# Side-chain edits in a minibinder against an RNA 2',3'-cyclic phosphodiesterase

The starting design is a helical minibinder of 69 residues that lays its first helix across an RNA 2',3'-cyclic phosphodiesterase from Burkholderiales. All structures and effects on binding described here are computed, and none has been tested experimentally.

Target sequence: MSADQARLFVALWPAPDVRAALRDWRDAWTWPSSSSPVRTEQLHVTLHFLGNVARERVPELVAGLSVPFEPFELEFGHPELWHGGIAVLAPDVVPQPLLDLHASIGAALEGVGMTPEGRPYKPHVTMGRRAGNAVAPAAGPAIRWQIDGYALMESKLGAGSEYGVVQHYK

Starting design: SEEARELFDDYAEALLDQLGYEDDDDPDAREFRAIWDAAENGESYETAAERLERVYNRYIRRRRRAAAQ

Computed backbone of the complex, before any changes:
Amino acid sequence: MSADQARLFVALWPAPDVRAALRDWRDAWTWPSSSSPVRTEQLHVTLHFLGNVARERVPELVAGLSVPFEPFELEFGHPELWHGGIAVLAPDVVPQPLLDLHASIGAALEGVGMTPEGRPYKPHVTMGRRAGNAVAPAAGPAIRWQIDGYALMESKLGAGSEYGVVQHYK
Amino acid sequence: SEEARELFDDYAEALLDQLGYEDDDDPDAREFRAIWDAAENGESYETAAERLERVYNRYIRRRRRAAAQ
């Protein structure tokens, strides 16, 4: 892929204490060697996947994705295993402010000429991939996550693939 | 390669969220599932990731056209 492209997504990005709690619950699973648990530094909740975007458009996105935001609490949750061996942590209750935030960002994306997804939003934290034989803990965690902002993120490939924060919004 | 696998994972999760896995009448959903099955059965992640990216872009274009009507 060209250096003039950025693969972008919008996410809820956990603070260190929440990230550690998510890590600890991930580590309570039994992960077969064929599975790929998600690295601690990559744990997050996606709001919108944007795909590849020309880097010249990034300033427009940074400006256009600032939407009104009211803080709320997101509580996790329980395990689910999705098709293709995607192991996730899902909230028992999706707060209305999270759905409103997702919709507001969707409208902002349309305002900058992008197309948001059309299916109902299903917030989650991916815990592992290729995980069809993984065994979830018997009990879900009780992780309370104070949502004070969201972020535009870049997924960087290559040596030491990393997610980088392009812009944080409050 | 690890890079290709990560690209595959990004698009596979995006498509799973957008299309689901149960619509046998949607040609994009059928192609998505076929690509995922091929990767599980040994097709290279380089090939599978490129195919998933094309399905994603085609699906987004389809949705944009539908929203304009």

Along helix 1, the binder's Asp9, Asp10 and Glu13 form salt bridges with the target's Arg130, Arg7 and Arg129, respectively. The binder's Tyr11 and Ala14, joined by Tyr56 of helix 3, rest against the target's Phe49. Toward one edge, the binder's Leu16 meets the target's Trp82, and Trp36 of helix 2 covers the target's Gly84 and Ile86. Each mutant is made from the best design so far and compared with it.

## 1. Glu2→Ala and Glu22→Leu

With Glu2→Ala and Glu22→Leu, predicted binding suffers greatly. Position 2, in helix 1, loses its faint contact with the target's Arg39, while Leu22, in the following loop, only grazes the target's Arg119. Removing acids near arginines may weaken electrostatic attraction, but neither edit can be blamed separately.

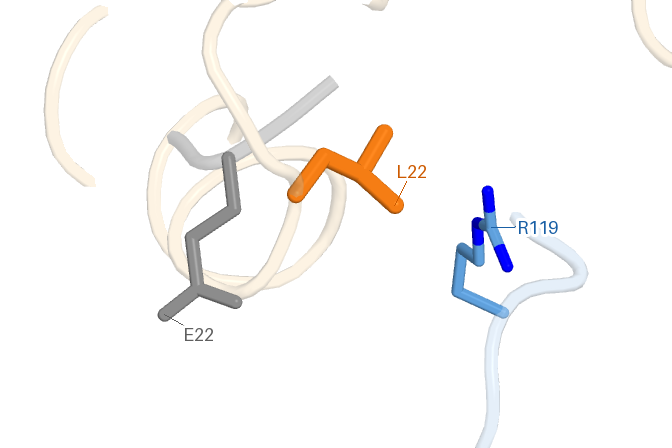
Glu22→Leu beside the target's Arg119, with the old side chain gray, the new one orange and target residues blue. In every panel, a dashed line is a polar contact in that particular model; the text counts only contacts that most of the models share.

## 2. Glu3→Ile and Asp9→Asn

Upon Glu3→Ile and Asp9→Asn, the complex is predicted to form far less readily. In helix 1, Glu3 lay against the target's Leu157, and Asp9 paired with the target's Arg130. Asparagine lacks the charge for that salt bridge, but the mutant cannot be placed reliably, so the cause remains uncertain.

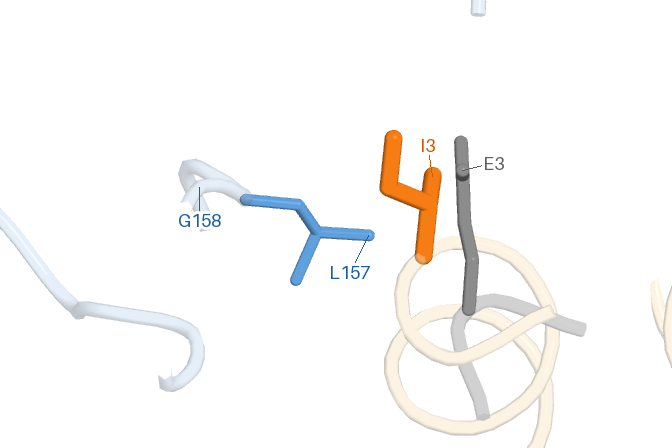
Glu3→Ile near the target's Leu157 and Gly158.

## 3. Leu16→Glu

If Leu16→Glu is made, predicted binding goes down sharply. The pose shifts, and this helix 1 position leaves the target's Trp82 for Ile86, Thr126 and a salt bridge with Arg129. Meanwhile, the binder's Asp10 and Tyr11 come away from the target's Phe49. The new charge pair apparently cannot repay the lost nonpolar contact.

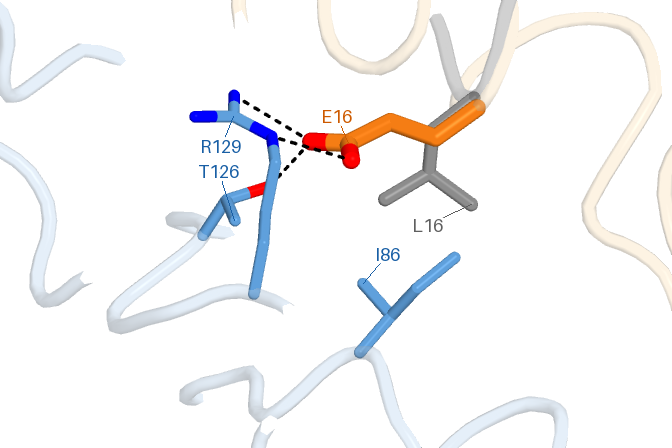
Leu16→Glu with the target's Ile86, Thr126 and Arg129, the old binder laid onto the new pose.

## 4. Tyr11→Leu and Glu53→Ile

Under Tyr11→Leu and Glu53→Ile, predicted binding suffers severely. The edits remove an aromatic ring from the target's Phe49 and the helix 3 carboxylate that hydrogen-bonded to the target's Asn52. No dependable pose emerges, so the new contacts are unknown.

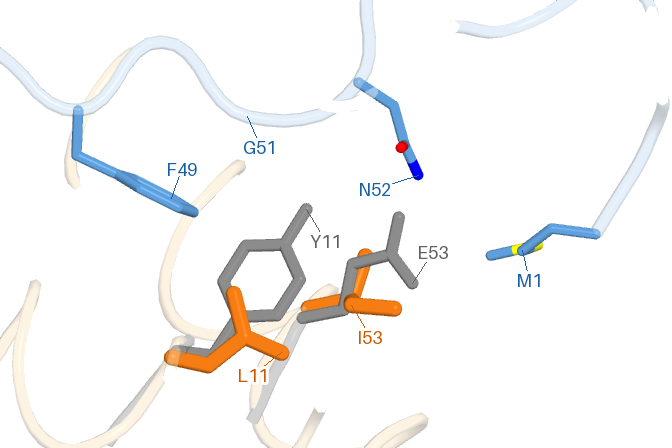
Tyr11→Leu and Glu53→Ile, laid onto the earlier design's pose, with the target's Phe49, Gly51 and Asn52.

## 5. Arg5→Tyr and Glu40→Gln

Upon Arg5→Tyr and Glu40→Gln, the complex is expected to form much less readily. Arg5, in helix 1, sat against the like-charged Arg130 of the target, and Glu40, in helix 2, brushed the target's Gly84. Relieving repulsion might seem helpful, but the mutant's placement is uncertain and the old contacts do not explain the loss.

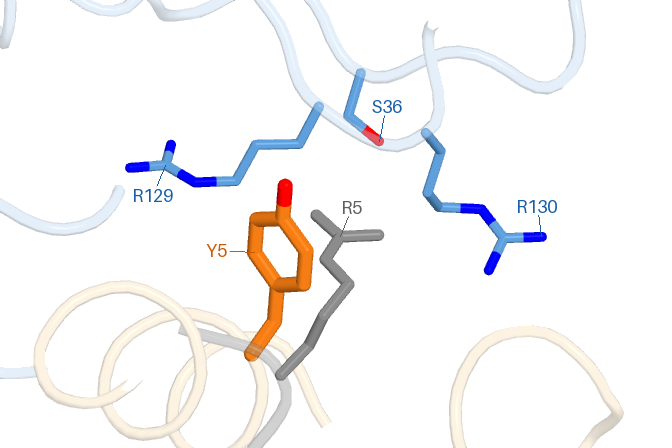
Arg5→Tyr near the target's Ser36, Arg129 and Arg130.

## 6. Tyr56→Trp

If Tyr56→Trp is made, predicted binding goes up. This helix 3 position gives up a hydrogen bond to the backbone of the target's Phe49 but stays against that residue. The broader indole ring plausibly covers the nonpolar surface better. In helix 1, Glu3 and Glu13 also gain contact with the target's Gly158 and Arg129, respectively. The edit is carried forward.

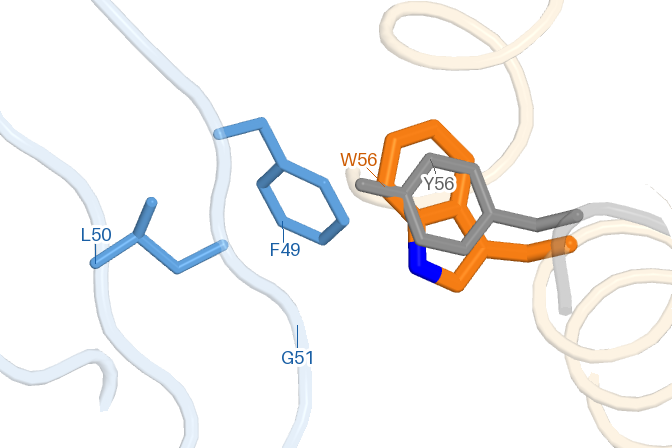
Tyr56→Trp beside the target's Phe49, Leu50 and Gly51.

## 7. Leu16→Glu and Gln18→Asn

With Leu16→Glu and Gln18→Asn, predicted binding suffers heavily. Leu16 touched the target's Trp82, His83 and Ile86 only lightly in this design; Glu16 presses against Trp82 and hydrogen-bonds to the His83 backbone. The shorter Asn18 loses the hydrogen bond to the backbone of the target's Gly118. Placing a charge beside a tryptophan may be costly, consistent with mutant 3, although both edits could contribute.

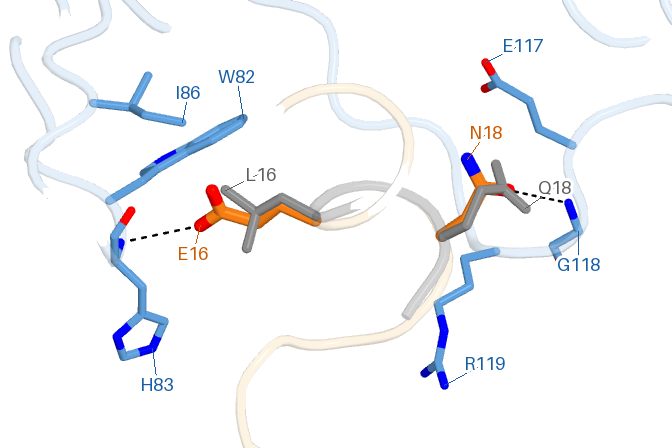
Gln18→Asn and Leu16→Glu with the target's Trp82, His83, Ile86 and Glu117 to Arg119.

## 8. Glu6→Gln and Glu13→Asp

Upon Glu6→Gln and Glu13→Asp, the complex is predicted to form more readily. Position 6 trades a salt bridge with the target's Arg39 and a hydrogen bond to Ser161 for hydrogen bonds to Gln42 and Tyr163. An amide, which both donates and accepts, may suit these neutral partners. Asp13 keeps the salt bridge with the target's Arg129 but releases Thr126.

The binder's Asp10 and Tyr45 also gain hydrogen bonds to the target's Tyr163 and Arg130, respectively. Both helix 1 edits are retained, and the credit belongs to the pair.

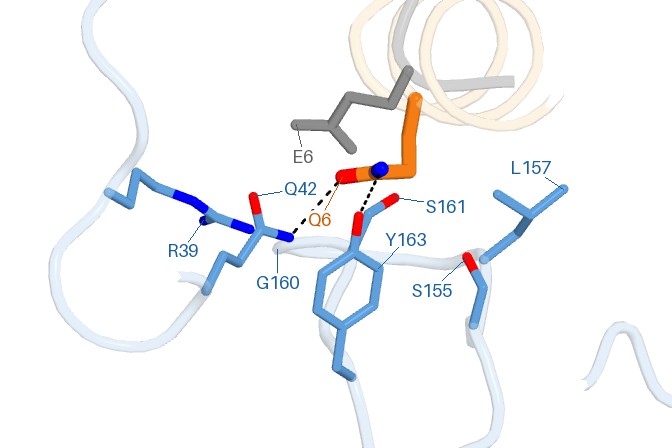
Glu6→Gln among the target's Arg39, Gln42, Leu157, Ser161 and Tyr163.

## 9. Asp10→His and Tyr11→Phe

If Asp10→His and Tyr11→Phe are made, predicted binding drops steeply. His10 still touches the target's Arg7 and Phe49, but the salt bridge to Arg7 and the hydrogen bonds to Ser155 and Tyr163 disappear. Phe11 withdraws from Arg7 and Phe49 and merely skims the target's Asn52. Either loss could loosen the middle of helix 1.

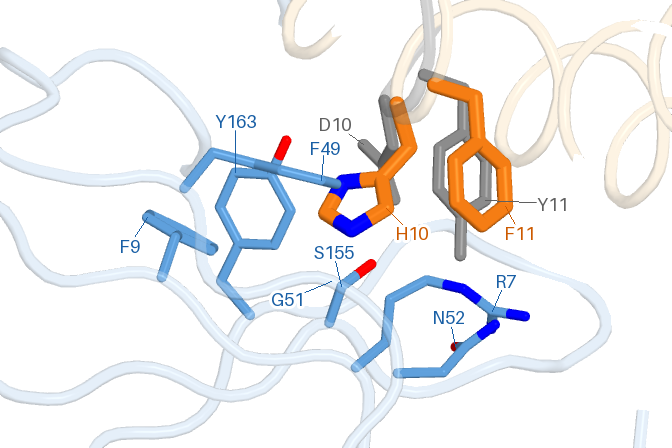
Asp10→His and Tyr11→Phe with the target's Arg7, Phe49, Asn52, Ser155 and Tyr163.

## 10. Glu53→Leu

With Glu53→Leu, predicted binding suffers. The helix 3 glutamate hydrogen-bonded to the target's Asn52, which leucine only brushes. The likely cost is a polar contact surrendered with little packing in return.

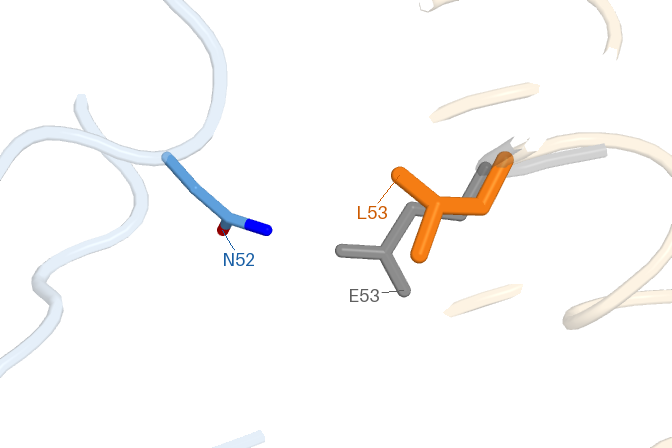
Glu53→Leu beside the target's Asn52.

## 11. Leu19→Val

Upon Leu19→Val, the complex is expected to form far less readily. Both side chains, late in helix 1, make only glancing contact with the target's Arg119, so the interface offers no explanation. Leucine may instead support the binder's own fold.

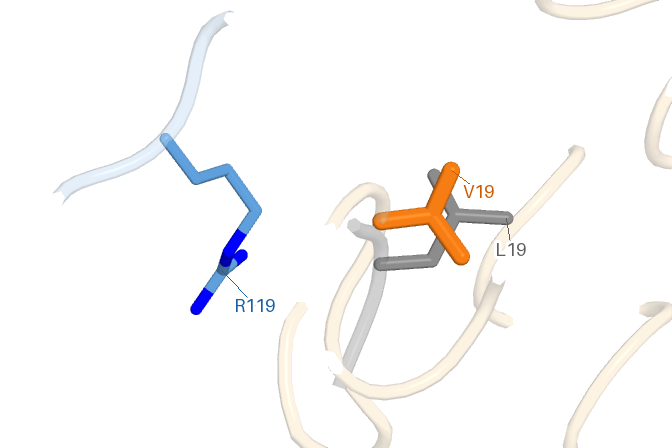
Leu19→Val near the target's Arg119.

## 12. Arg63→Asp

If Arg63→Asp is made, predicted binding falls a long way. From helix 3, arginine hydrogen-bonded to the backbone of the target's Pro116. Aspartate keeps contact with the target's Thr115, but loses that bond and brings negative charge close to Glu117. Repulsion and the missing donor probably both count against it.

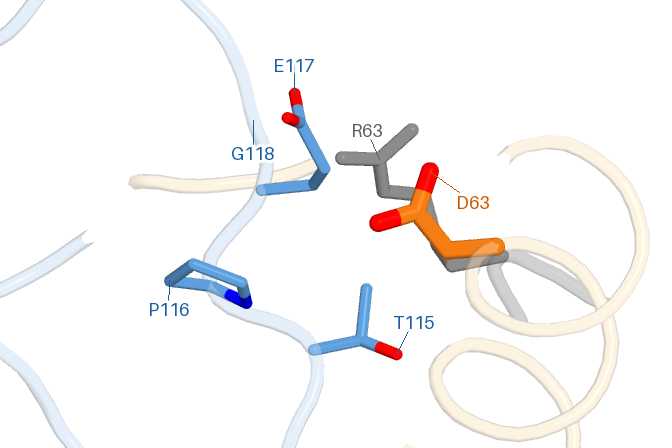
Arg63→Asp along the target's Thr115, Pro116, Glu117 and Gly118.

## 13. Glu2→Val and Tyr11→Leu

Under Glu2→Val and Tyr11→Leu, predicted binding suffers greatly. Glu2 had a salt bridge with the target's Arg39, whereas valine just grazes Gly160 and Ser161. Leu11 makes no lasting contact, abandoning the target's Arg7 and Phe49. Helix 1 thus loses a charge pair and an aromatic contact together, and their costs cannot be separated.

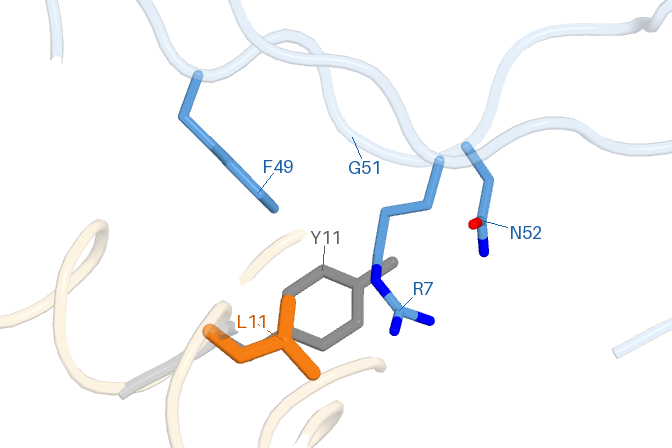
Tyr11→Leu with the target's Arg7, Phe49, Gly51 and Asn52.

## 14. Gln18→Glu, Leu19→Phe, Glu22→Leu and Tyr45→Arg

Upon Gln18→Glu, Leu19→Phe, Glu22→Leu and Tyr45→Arg, the complex is predicted to form much less readily. Glu18 gains a salt bridge with the target's Arg119 but sits beside the acidic Glu117. Phe19 keeps no contact, and Leu22 forfeits a hydrogen bond to the target's His83. In helix 3, Arg45 replaces a hydrogen bond to the target's Arg130 with a like-charge approach. Repulsion may outweigh the new bridge, though no edit is isolated.

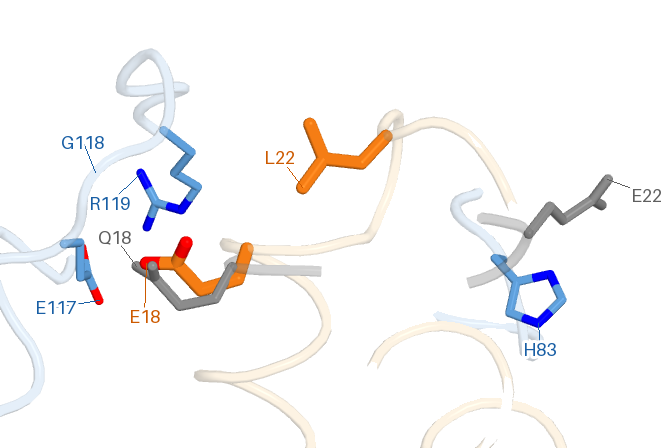
Gln18→Glu and Glu22→Leu with the target's His83, Glu117, Gly118 and Arg119.

## 15. Leu19→Asn and Tyr45→Gln

If Leu19→Asn and Tyr45→Gln are made, predicted binding goes down sharply. Asn19 remains at the fringe of the target's Arg119, and Gln45 loses the hydrogen bond to the target's Arg130. That lost bond may matter, as may a structural role for Leu19. New contacts from the binder's Tyr59 and Arg63 to the target's Glu117 evidently do not compensate.

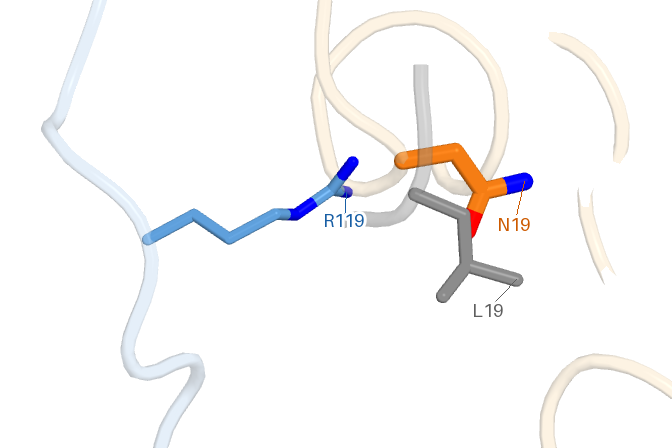
Leu19→Asn near the target's Arg119.

## 16. Leu7→Ala and Trp36→Leu

With Leu7→Ala and Trp36→Leu, predicted binding suffers. Ala7 retains little of the helix 1 contact with the target's Arg7. In helix 2, Leu36 meets the target's His83 and Gly84 but no longer Ile86. The binder's Asp9 also loses its salt bridge with the target's Arg130. Smaller side chains may cover too little surface, though either edit could be responsible.

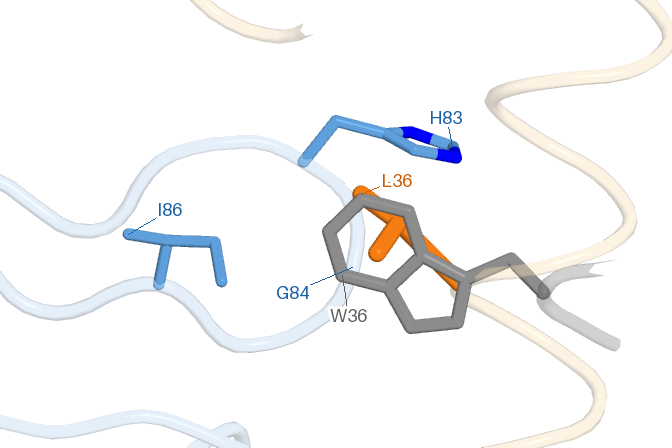
Trp36→Leu beside the target's His83, Gly84 and Ile86.

## 17. Tyr11→Leu

Upon Tyr11→Leu alone, the complex is expected to form far less readily. Tyrosine lay against the target's Arg7 and Phe49, whereas leucine scarcely reaches Arg7. The binder's neighboring Asp10 also loses its salt bridge to that arginine. The tyrosine therefore seems both to supply packing and to steady the adjacent charge pair, and its loss could account for much of the decline in mutants 4 and 13.

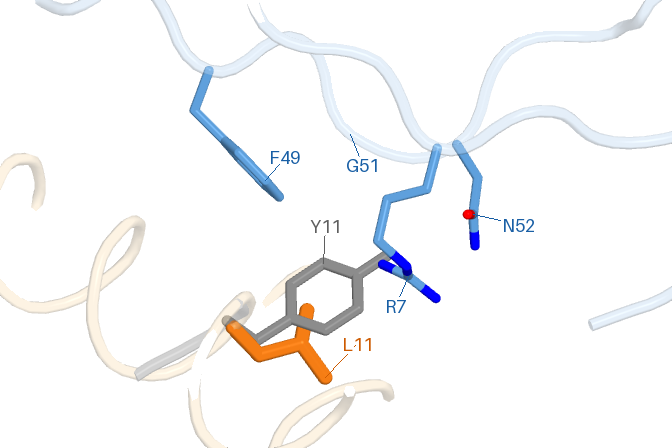
Tyr11→Leu near the target's Arg7, Phe49, Gly51 and Asn52.

## 18. Gln18→Trp and Leu19→Phe

If Gln18→Trp and Leu19→Phe are made, predicted binding goes down. Trp18 leans on the target's Arg119 but gives up contact with Glu117 and the hydrogen bond to the Gly118 backbone. Phe19 stays peripheral. This target loop may suit an amide better than a bulky ring, though the change at position 19 confounds the comparison.

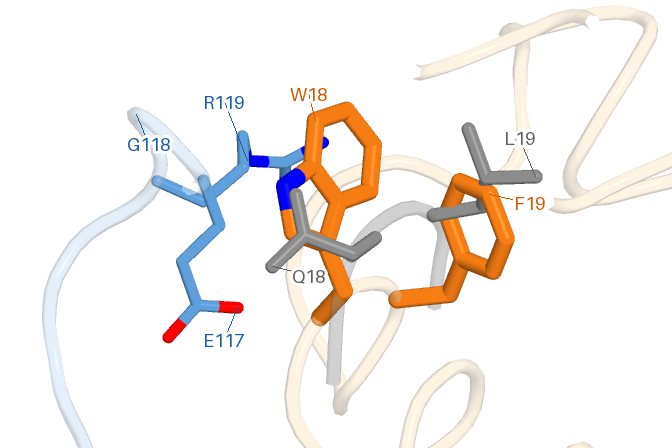
Gln18→Trp and Leu19→Phe beside the target's Glu117, Gly118 and Arg119.

## 19. Leu7→Ala, Asp17→Val, Glu53→Met and Ala67→Leu

With Leu7→Ala, Asp17→Val, Glu53→Met and Ala67→Leu, predicted binding improves. In helix 1, Val17 settles against the target's Trp82, which aspartate only skirted, while Ala7 largely releases the target's Arg7. In helix 3, Met53 drops the hydrogen bond to the target's Asn52, and Leu67 lightly meets the target's Glu110 and Thr115.

The binder's Arg5 gains a hydrogen bond to the target's Ser36, and its Tyr11 reaches the target's Gly51. Nonpolar contact with Trp82 is a plausible source of the gain, but no edit is tested alone. All four are kept.

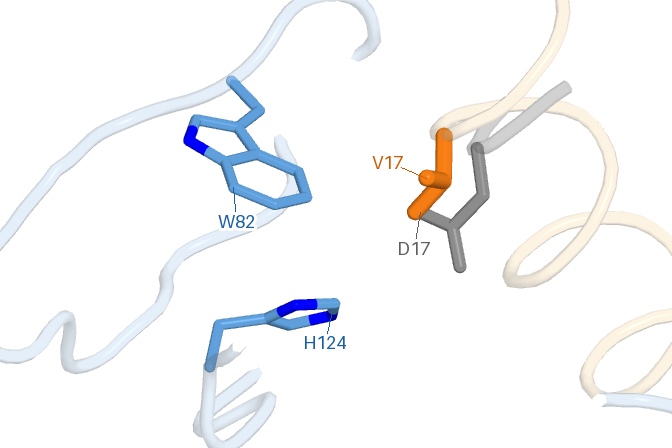
Asp17→Val with the target's Trp82 and His124.

## The final design and what the target favors

The best design overall is mutant 19, which combines Glu6→Gln, Leu7→Ala, Glu13→Asp, Asp17→Val, Glu53→Met, Tyr56→Trp and Ala67→Leu. It is predicted to bind far better than the starting design, and its interface is modeled with confidence.

Final design: SEEARQAFDDYADALLVQLGYEDDDDPDAREFRAIWDAAENGESYETAAERLMRVWNRYIRRRRRALAQ

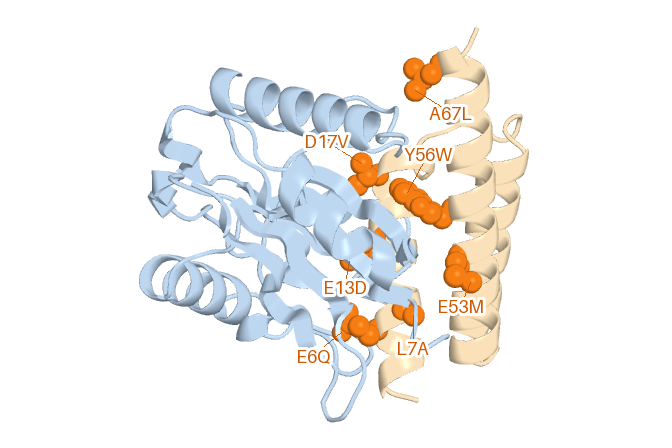
The whole final complex, with the target pale blue, the binder pale orange and side chains that differ from the start as orange spheres.

The predictions favor aromatic cover for the target's Phe49, supplied by the binder's Tyr11 and Trp56, each supported by a single-edit mutant. Beside this patch they favor acids: the binder's Asp10 for the target's Arg7, Ser155 and Tyr163, and its Asp9 and Asp13 for the target's Arg129. The target's Trp82 and Ile86 appear to suit nonpolar side chains at binder positions 16, 17 and 36.

At the edges, the favored partners are hydrogen bonders. The binder's Gln6 serves the target's Gln42 and Tyr163, while its Gln18 and Arg63 engage the target loop from Pro116 to Arg119. Most assignments beyond the Phe49 patch rest on combined edits and are correspondingly tentative.

The predictions disfavor leucine at binder position 11, glutamate at 16, acids placed beside the target's Glu117, and replacement of the binder's Leu19 despite its scant contact. They also disfavor giving up the hydrogen bond at binder position 53 for leucine alone, although methionine is accommodated there alongside other edits.